The starting design is a helical minibinder of 93 residues, modelled against NAD(P)H-dependent oxidoreductase subunit E from Actinomycetota.

Starting design: GPRLDDWERRAAHLAYNLLLALYYRIIDYGTDDDLEEQFKYYFAVYYYAGRRAGVPSRELDEARRIIRRRRLSRRDYNRLYDALMSFRYYIFR

Target, possibly a single domain of the protein: MHDRRAGRGPDRDRRLAGHGDGGGGPVNLDAIAAIATEYPERQSAILPALRLAQEEHGGWLPPEAIREVADALDLAPAQVEAVASFYDMLHLAPVGKHMVEVCTNLSCALVGAQQVLQAFEEQLGVAPGETSEDGRFTLRAIECAGGCGRAVVVVVDERYREPVRPEDVPGIVEELKRGD

Backbone model:
């Protein structure tokens, strides 16, 4: 079990807003409960519930989101947090509006993944592992994206782009900047 | 047709890799309550992906019946491994 939160101090300062309000809270709980009915065990619904909570909390999971999921599934918060820590598409710290993840596993490395990553770094103005100062972009290197049929594999805002060559990168970045 | 989105496929891929590692660990070195709980958890994630990807109902029902047992035998793990392999055809097509 790798812990992506290692080296971060806990942030216990959370807003009290949103709990039990008519616009957000009850709808979230109902949606999570509906998801749970589709699984053999309630703890097995943690992953899709966290995906929904992440979407509703601006693309990441603050401690309150973890507690909301745990409460909705009647599970210990620690159990929910363990799942959130395991899946790298679940973010335990704020991320950019757009997420760009370049696969650097062996098959992608052999066909130029480092050049693709460098091209994104240059075009986005952000180093791998970091988020741009304006909050628009996060760039990461990932080791296993799944579905690697055509290298290089890049995941842009949860969608696979494959194959991606270094010369394709400016077009992808221009697309993301225009969509803002 | 109805297929998983890329996020769901990525999640299923991660579950598949962990299940494979857990299976070999369990078969080679034996199981315990924690390993079985982890296996059942990740198999349920994978099972949901298989259902959405169109795995036939008969295969889904058999896999579900096995993972709901209070304790999994070596034969149960082998049958779930077979399901793991069979579901791949639907999930990653």
């Amino acid at each position: 079990m790798h812990d992506r939160r290692a080296g971060r101090g806990p942030d216990r300062d959370r807003r009290l807003a949103g709990h039990g309000d008519g616009g957000g809270g009850p709808v979230n709980l109902d949606a999570i409960a509906a998801i749970a009915t589709e699984y053999p065990e309630r703890q097995s619904a943690i992953l899709p519930a966290l995906r929904l909570a992440q979407e509703e909390h601006g693309g990441w999971l603050p401690p309150e989101a973890i507690r909301e999921v745990a409460d909705a599934l009647d599970l210990a918060p620690a159990q929910v947090e363990a799942v959130a820590s395991f899946y790298d598409m679940l973010h335990l710290a704020p991320v950019g509006k757009h997420m760009v993840e370049v696969c650097t596993n062996l098959s992608c490395a052999l066909v130029g993944a480092q050049q693709v990553l460098q091209a994104f770094e240059e075009q986005l103005g952000v180093a791998p592992g970091e988020t741009s100062e304006d909050g628009r972009f996060t760039l990461r290197a990932i080791e296993c994206a799944g579905g690697c049929g055509r290298a290089v594999v890049v995941v842009v805002d949860e969608r696979y782009r494959e194959p991606v060559r270094p010369e394709d990168v400016p077009g992808i970045v221009e697309e993301l900047k225009r969509g803002d | 047709g109805p297929r998983l989105d890329d996020w769901e496929r990525r999640a299923a891929h991660l579950a598949y890799n962990l299940l494979l590692a857990l299976y070999y660990r369990i078969i080679d070195y034996g199981t315990d309550d924690d390993l079985e709980e982890q296996f059942k958890y990740y198999f349920a994630v994978y099972y949901y992906a298989g259902r959405r990807a169109g795995v036939p109902s008969r295969e889904l029902d058999e896999a579900r019946r096995i993972i709901r047992r209070r304790r999994l035998s070596r034969r149960d793990y082998n049958r779930l491994y077979d399901a793991l392999m069979s579901f791949r055809y639907y999930i990653f097509r």

The binder sits on the target mainly through its first two helices. Along helix 1, binder D6, W7, R10, H13, L14 and L18 meet a mixture of charged and nonpolar surface, while D5 reaches the target from the preceding loop. On helix 2, binder Y41, Y42, A44 and Y48 lie against the target stretches E38–S44 and V83–Y87.

All structures and binding outcomes here are computed, and none is measured. Each variant makes one replacement in the baseline, the best binder design up to that point.

## Variant 1: D5→Y

What happens when D5→Y puts an aromatic ring in the loop before helix 1? Computed binding drops sharply. Binder D5 forms a salt bridge with target R51, whereas the tyrosine variant cannot be placed reliably on the target. Losing that charge pair is a plausible cause, and the baseline keeps D5.

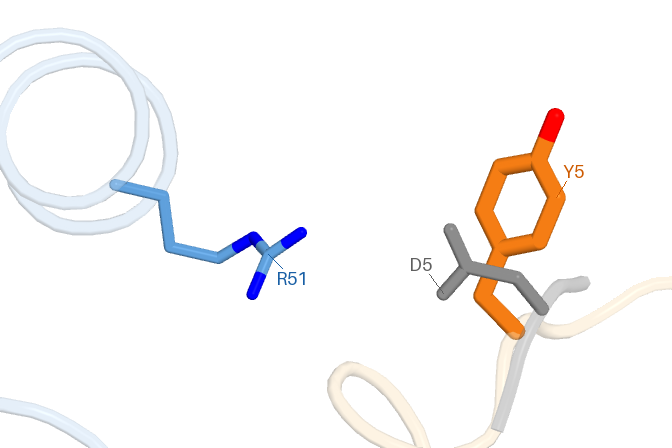
D5→Y is shown beside target R51, with the old side chain in gray, the new one in orange and the target's residues in blue. Only one of the repeated predictions is pictured each time, with dashes for its possible hydrogen bonds; the description keeps to bonds found in a majority of the models.

## Variant 2: D5→K

How does a positive charge, D5→K, fare in the same place? This variant is far less likely to bind, by the model, and is set aside. No dependable bound arrangement emerges, but lysine would presumably turn the attraction to target R51 into repulsion.

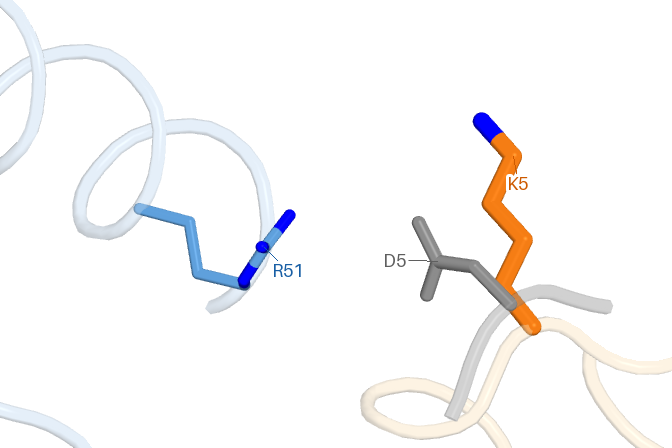
The binder's D5→K replacement appears with target R51.

## Variant 3: R10→V

What does the small, branched side chain of R10→V do on helix 1? It is predicted to impair binding severely, so R10 stays. The arginine forms salt bridges with target D88 and E101 and rests against M89. The variant's placement is too uncertain to read, though valine lacks both the reach and the charge for those bridges.

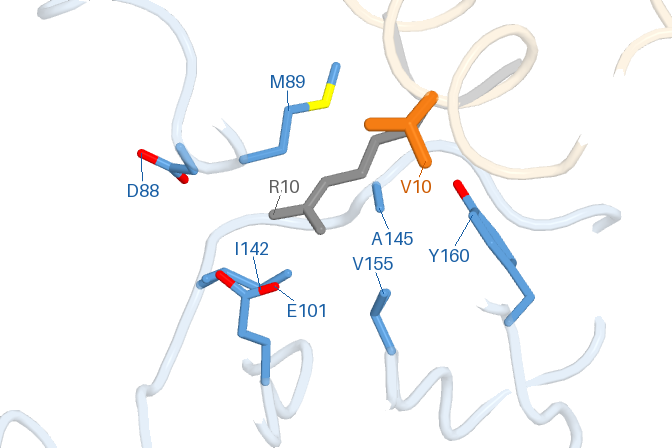
R10→V is drawn among target D88, M89, E101 and their neighbours.

## Variant 4: L18→Y

Farther along helix 1, what follows from L18→Y? Computed binding goes up, and this variant becomes the baseline. Both leucine and tyrosine lie against target F86, so the partner is unchanged. An aromatic ring may fit that phenylalanine better, although the contacts alone do not establish this.

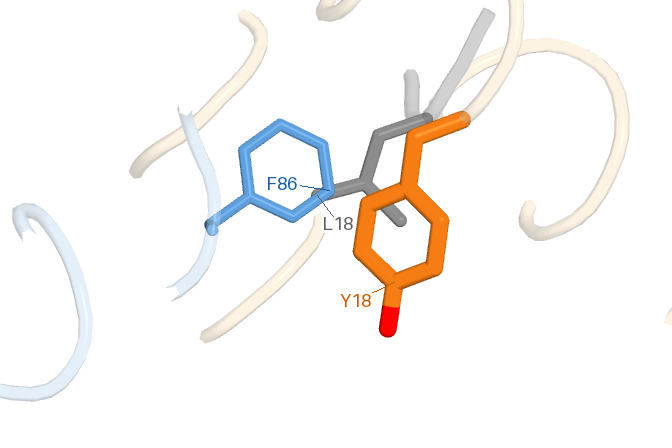
L18→Y is shown next to target F86.

## Variant 5: H13→A

Does trimming a helix 1 side chain with H13→A change the result? The prediction is about level, and the baseline retains H13. Histidine touches target C144 and G146, while alanine keeps only G146. The ring and its contact with C144 therefore seem to contribute little.

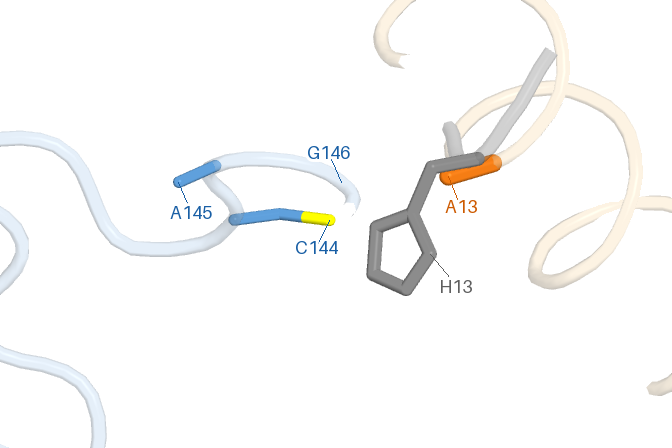
H13→A appears with target C144, A145 and G146.

## Variant 6: Y41→L

On helix 2, what comes of exchanging a ring for an aliphatic chain with Y41→L? The variant is a better predicted binder and takes over as the baseline. Leucine preserves tyrosine's contacts with target Q43 and V83 and adds Q79.

Elsewhere, backbone hydrogen bonds appear between binder A11 and target Y87, and between binder A44 and target S44. Binder A44 also meets target Q43, while binder Y42 loses touch with target Y87. The smaller side chain may let both helices settle differently.

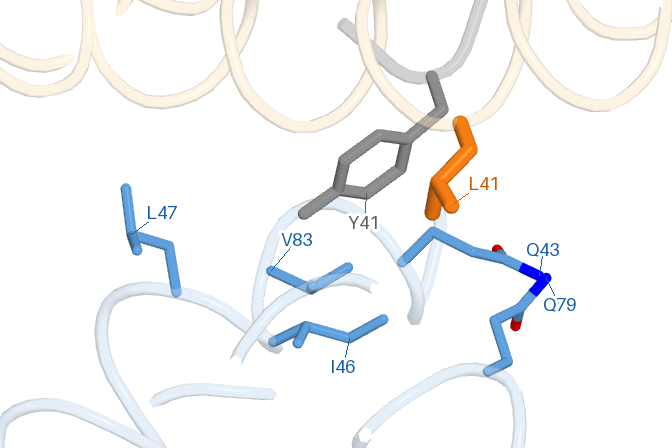
Y41→L is drawn with target Q43, I46, L47, Q79 and V83.

## Variant 7: R9→Y

How does the model respond to R9→Y on helix 1? Computed binding is essentially unchanged, so the replacement is not kept. Arginine has no consistent partner on the target, while tyrosine reaches target G146 and Y160. Added contact does not necessarily bring a predicted gain.

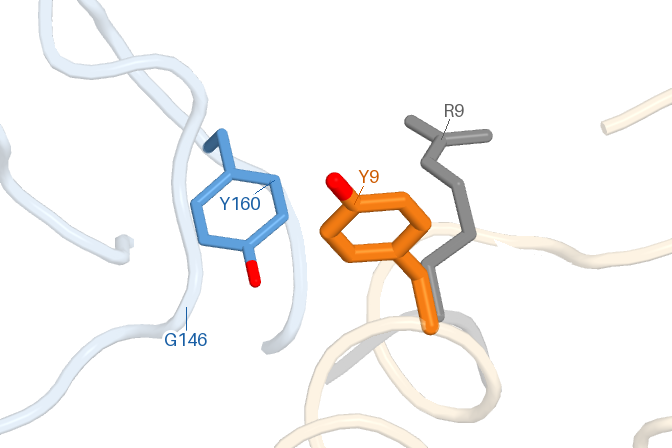
R9→Y is shown alongside target G146 and Y160.

## Variant 8: L41→M

What if L41→M gives helix 2 a longer, unbranched side chain? It comes out behind in the prediction, and L41 remains. Methionine still meets target Q79 and V83 but loses Q43. Binder Y42 regains target Y87, while the backbone hydrogen bond between binder A11 and Y87 disappears. This suggests a partial reversal of the fit that came with leucine.

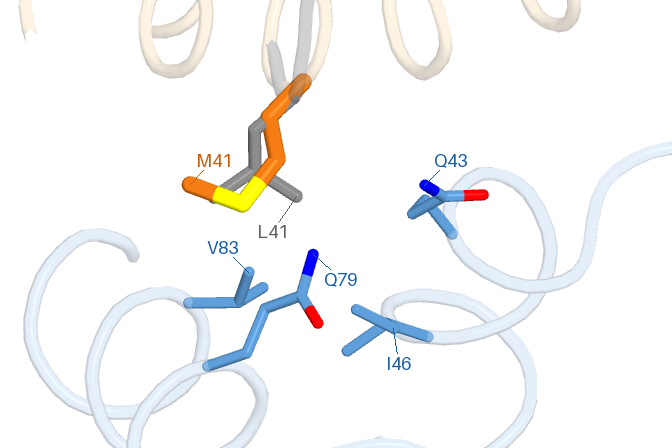
L41→M appears among target Q43, I46, Q79 and V83.

## Variant 9: D5→E

Back in the loop, what is the effect of D5→E, which keeps the charge and adds a methylene group? The result is a much poorer predicted binder, leaving the baseline as it is. Glutamate loses the salt bridge to target R51 and finds no lasting substitute. Binder W7 also separates from target M89, L90 and E158. Side-chain length appears to matter alongside charge, perhaps because aspartate helps position the nearby tryptophan.

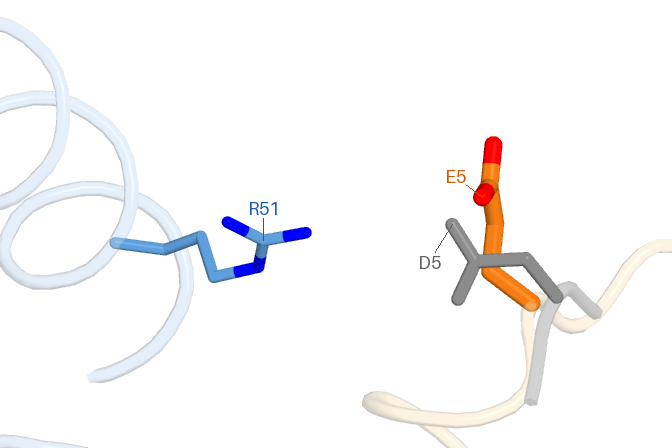
D5→E is drawn beside target R51.

## Variant 10: D5→R

Where does a long, basic side chain, D5→R, leave the design? It falls far behind in the prediction and is dropped. In place of the salt bridge, a positive charge now sits near target R51. Binder W7 loses target M89 and L90, and binder L14 loses M89 too. Repulsion may be disturbing the neighbouring nonpolar contacts.

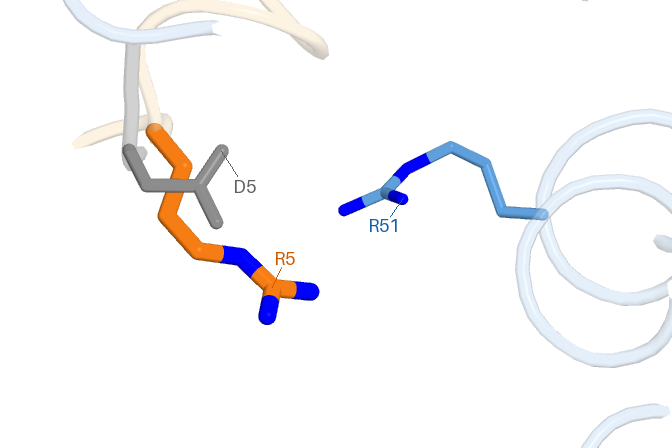
D5→R is shown with target R51.

## Variant 11: L14→H

What does a polar ring do midway along helix 1, as in L14→H? By the model, binding is about as likely as before, and L14 is retained. Leucine lies against target Y87 and M89, whereas histidine meets F86 and Y87. Exchanging one neighbour for another may roughly balance out.

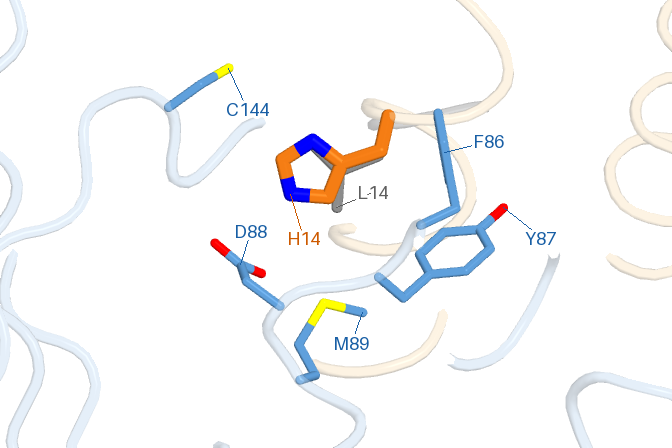
L14→H appears with target F86, Y87, D88, M89 and C144.

## Variant 12: W7→R

Near the start of helix 1, how does W7→R turn out? Computed binding falls steeply, so the baseline keeps W7. Tryptophan nestles among target L47, R51, M89, L90 and E158, and the model finds no convincing placement for the arginine variant. A flexible, charged chain is probably a poor substitute for that broad ring, especially beside target R51.

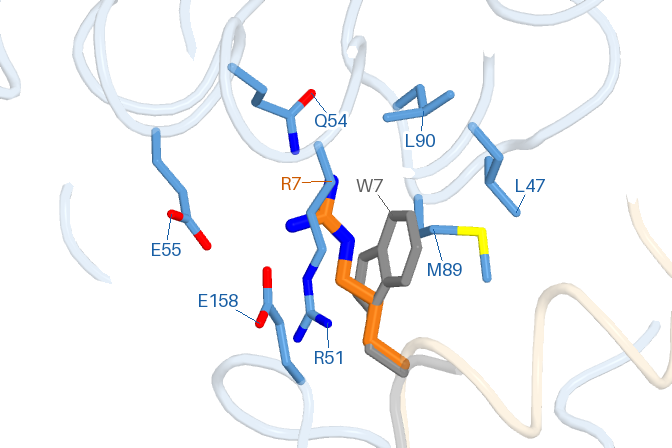
W7→R is laid onto the baseline's pose, with target residues including L47, R51, M89, L90 and E158.

## Variant 13: A11→M

What happens when A11→M enlarges a small side chain on helix 1? It is predicted to impair binding, and alanine stays. Methionine preserves the contact and backbone hydrogen bond with target Y87 and also reaches L47 and M89. These contacts do not explain the decline, though crowding is one possibility.

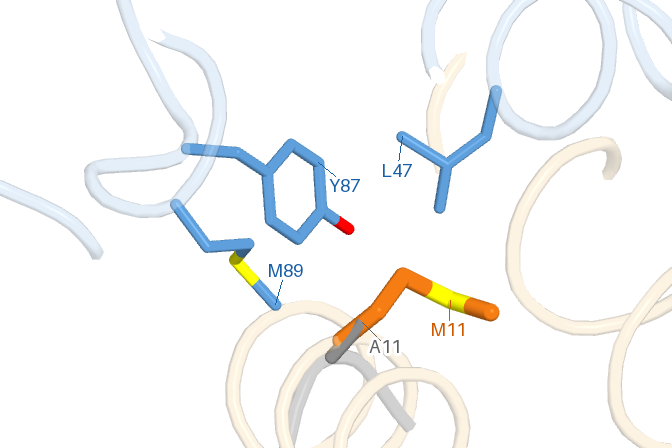
A11→M is drawn with target L47, Y87 and M89.

## Variant 14: L41→I

Does swapping leucine for its isomer, L41→I, matter on helix 2? Computed binding goes down, so leucine holds its place. Isoleucine keeps target Q79 but loses Q43 and V83. Target Y87 regains binder Y42, yet loses binder V45 and the backbone hydrogen bond with binder A11. Since tyrosine and methionine also trail leucine, the preference here seems to depend on shape more than on hydrophobicity alone.

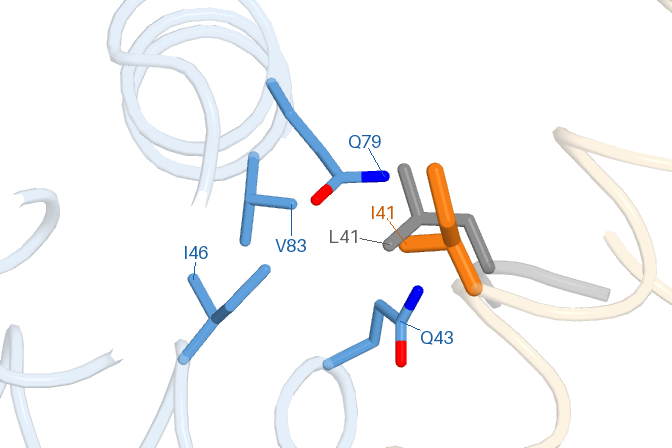
L41→I is shown among target Q43, I46, Q79 and V83.

## Variant 15: L14→M

How does the flexible side chain of L14→M compare on helix 1? It roughly ties in the prediction and is not carried forward. Like histidine, methionine keeps target Y87 and trades M89 for F86. The position appears to tolerate varied chemistry.

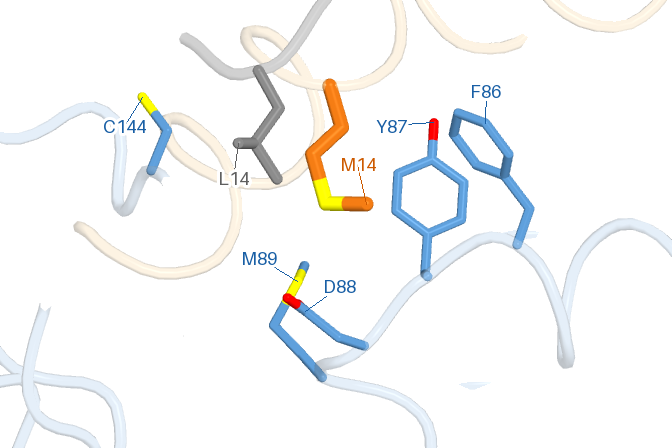
L14→M appears beside target F86, Y87, D88, M89 and C144.

## Variant 16: Y42→L

What comes of removing another helix 2 ring with Y42→L? The variant is less likely to bind, by the model, and the baseline is unchanged. Either side chain touches target F86. Binder A11 gains target M89 and binder A15 gains target Y87, but the backbone hydrogen bond between A11 and Y87 is lost. A flat ring may suit this aromatic patch better than leucine does.

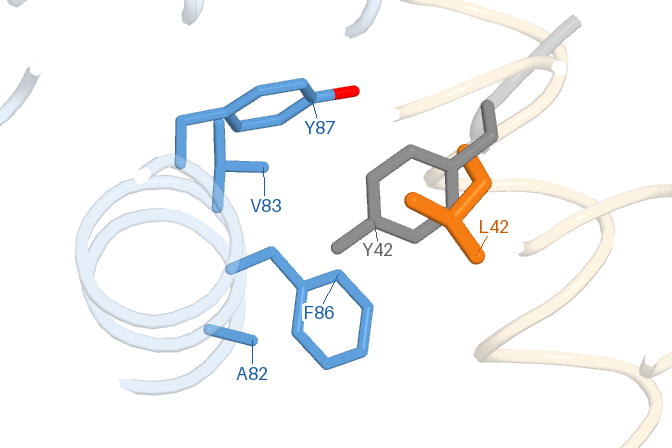
Y42→L is drawn with target A82, V83, F86 and Y87.

## Variant 17: Y42→H

What about a smaller ring at that position, Y42→H? It comes out ahead in the prediction and becomes the baseline. Histidine keeps target F86, and also rests against target Y87 and forms a hydrogen bond with it.

Binder A11 gains target L47 and M89 while giving up its contact and backbone hydrogen bond with Y87. Binder A15 gains target Y87, and binder L14 loses target M89. Because Y42→L also loses the A11 bond, that loss alone cannot decide the outcome. Histidine's own interaction with Y87 is a likelier explanation.

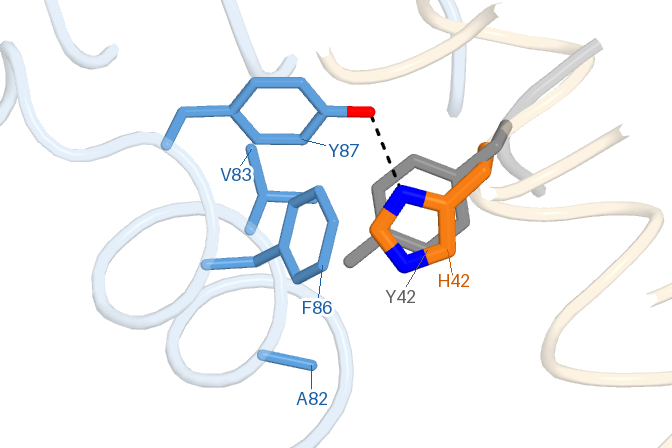
Y42→H is shown with target A82, V83, F86 and Y87.

## The final design

The best design overall is variant 17, which carries L18→Y, Y41→L and Y42→H. It is a far better predicted binder than the starting design, and its interface is modelled with confidence.

Final design: GPRLDDWERRAAHLAYNYLLALYYRIIDYGTDDDLEEQFKLHFAVYYYAGRRAGVPSRELDEARRIIRRRRLSRRDYNRLYDALMSFRYYIFR

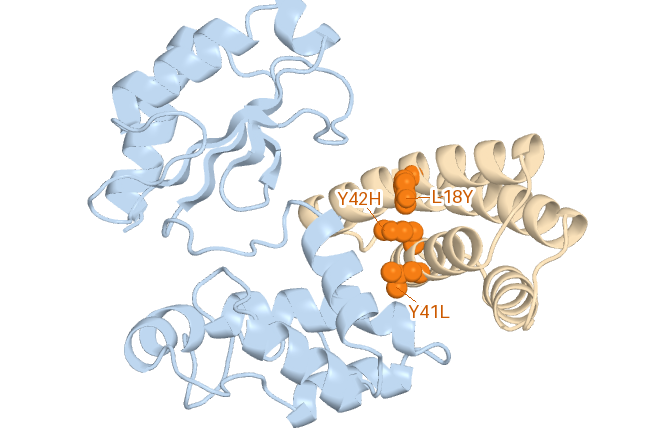
The whole final complex is shown with the target in pale blue, the binder in pale orange and the side chains that differ from the start as orange spheres.

## What this target wants from a binder

The predictions favor keeping binder D5, W7 and R10, where every replacement tried brings a large drop in computed binding. Position 5 is best served by a short acid facing target R51, position 7 by a broad aromatic ring against target L47, M89 and L90, and position 10 by a long positive side chain reaching target D88 and E101.

Around target V83, F86 and Y87, the predictions favor particular shapes in the binder: tyrosine at 18, leucine at 41, and a small ring that can form a hydrogen bond, histidine, at 42. Binder positions 9, 13 and 14 tolerate the replacements tried. Other contacts in the final model, including binder D6 with target Y160, binder Y48 with target Y39, and the salt bridges from binder R64 and R68 to target E41, remain untested.

By the model, the things to avoid in the binder are lengthening D5 or changing its charge, giving up the ring of W7 or the charge of R10, enlarging A11 to methionine, using tyrosine, methionine or isoleucine at 41, and placing leucine at 42.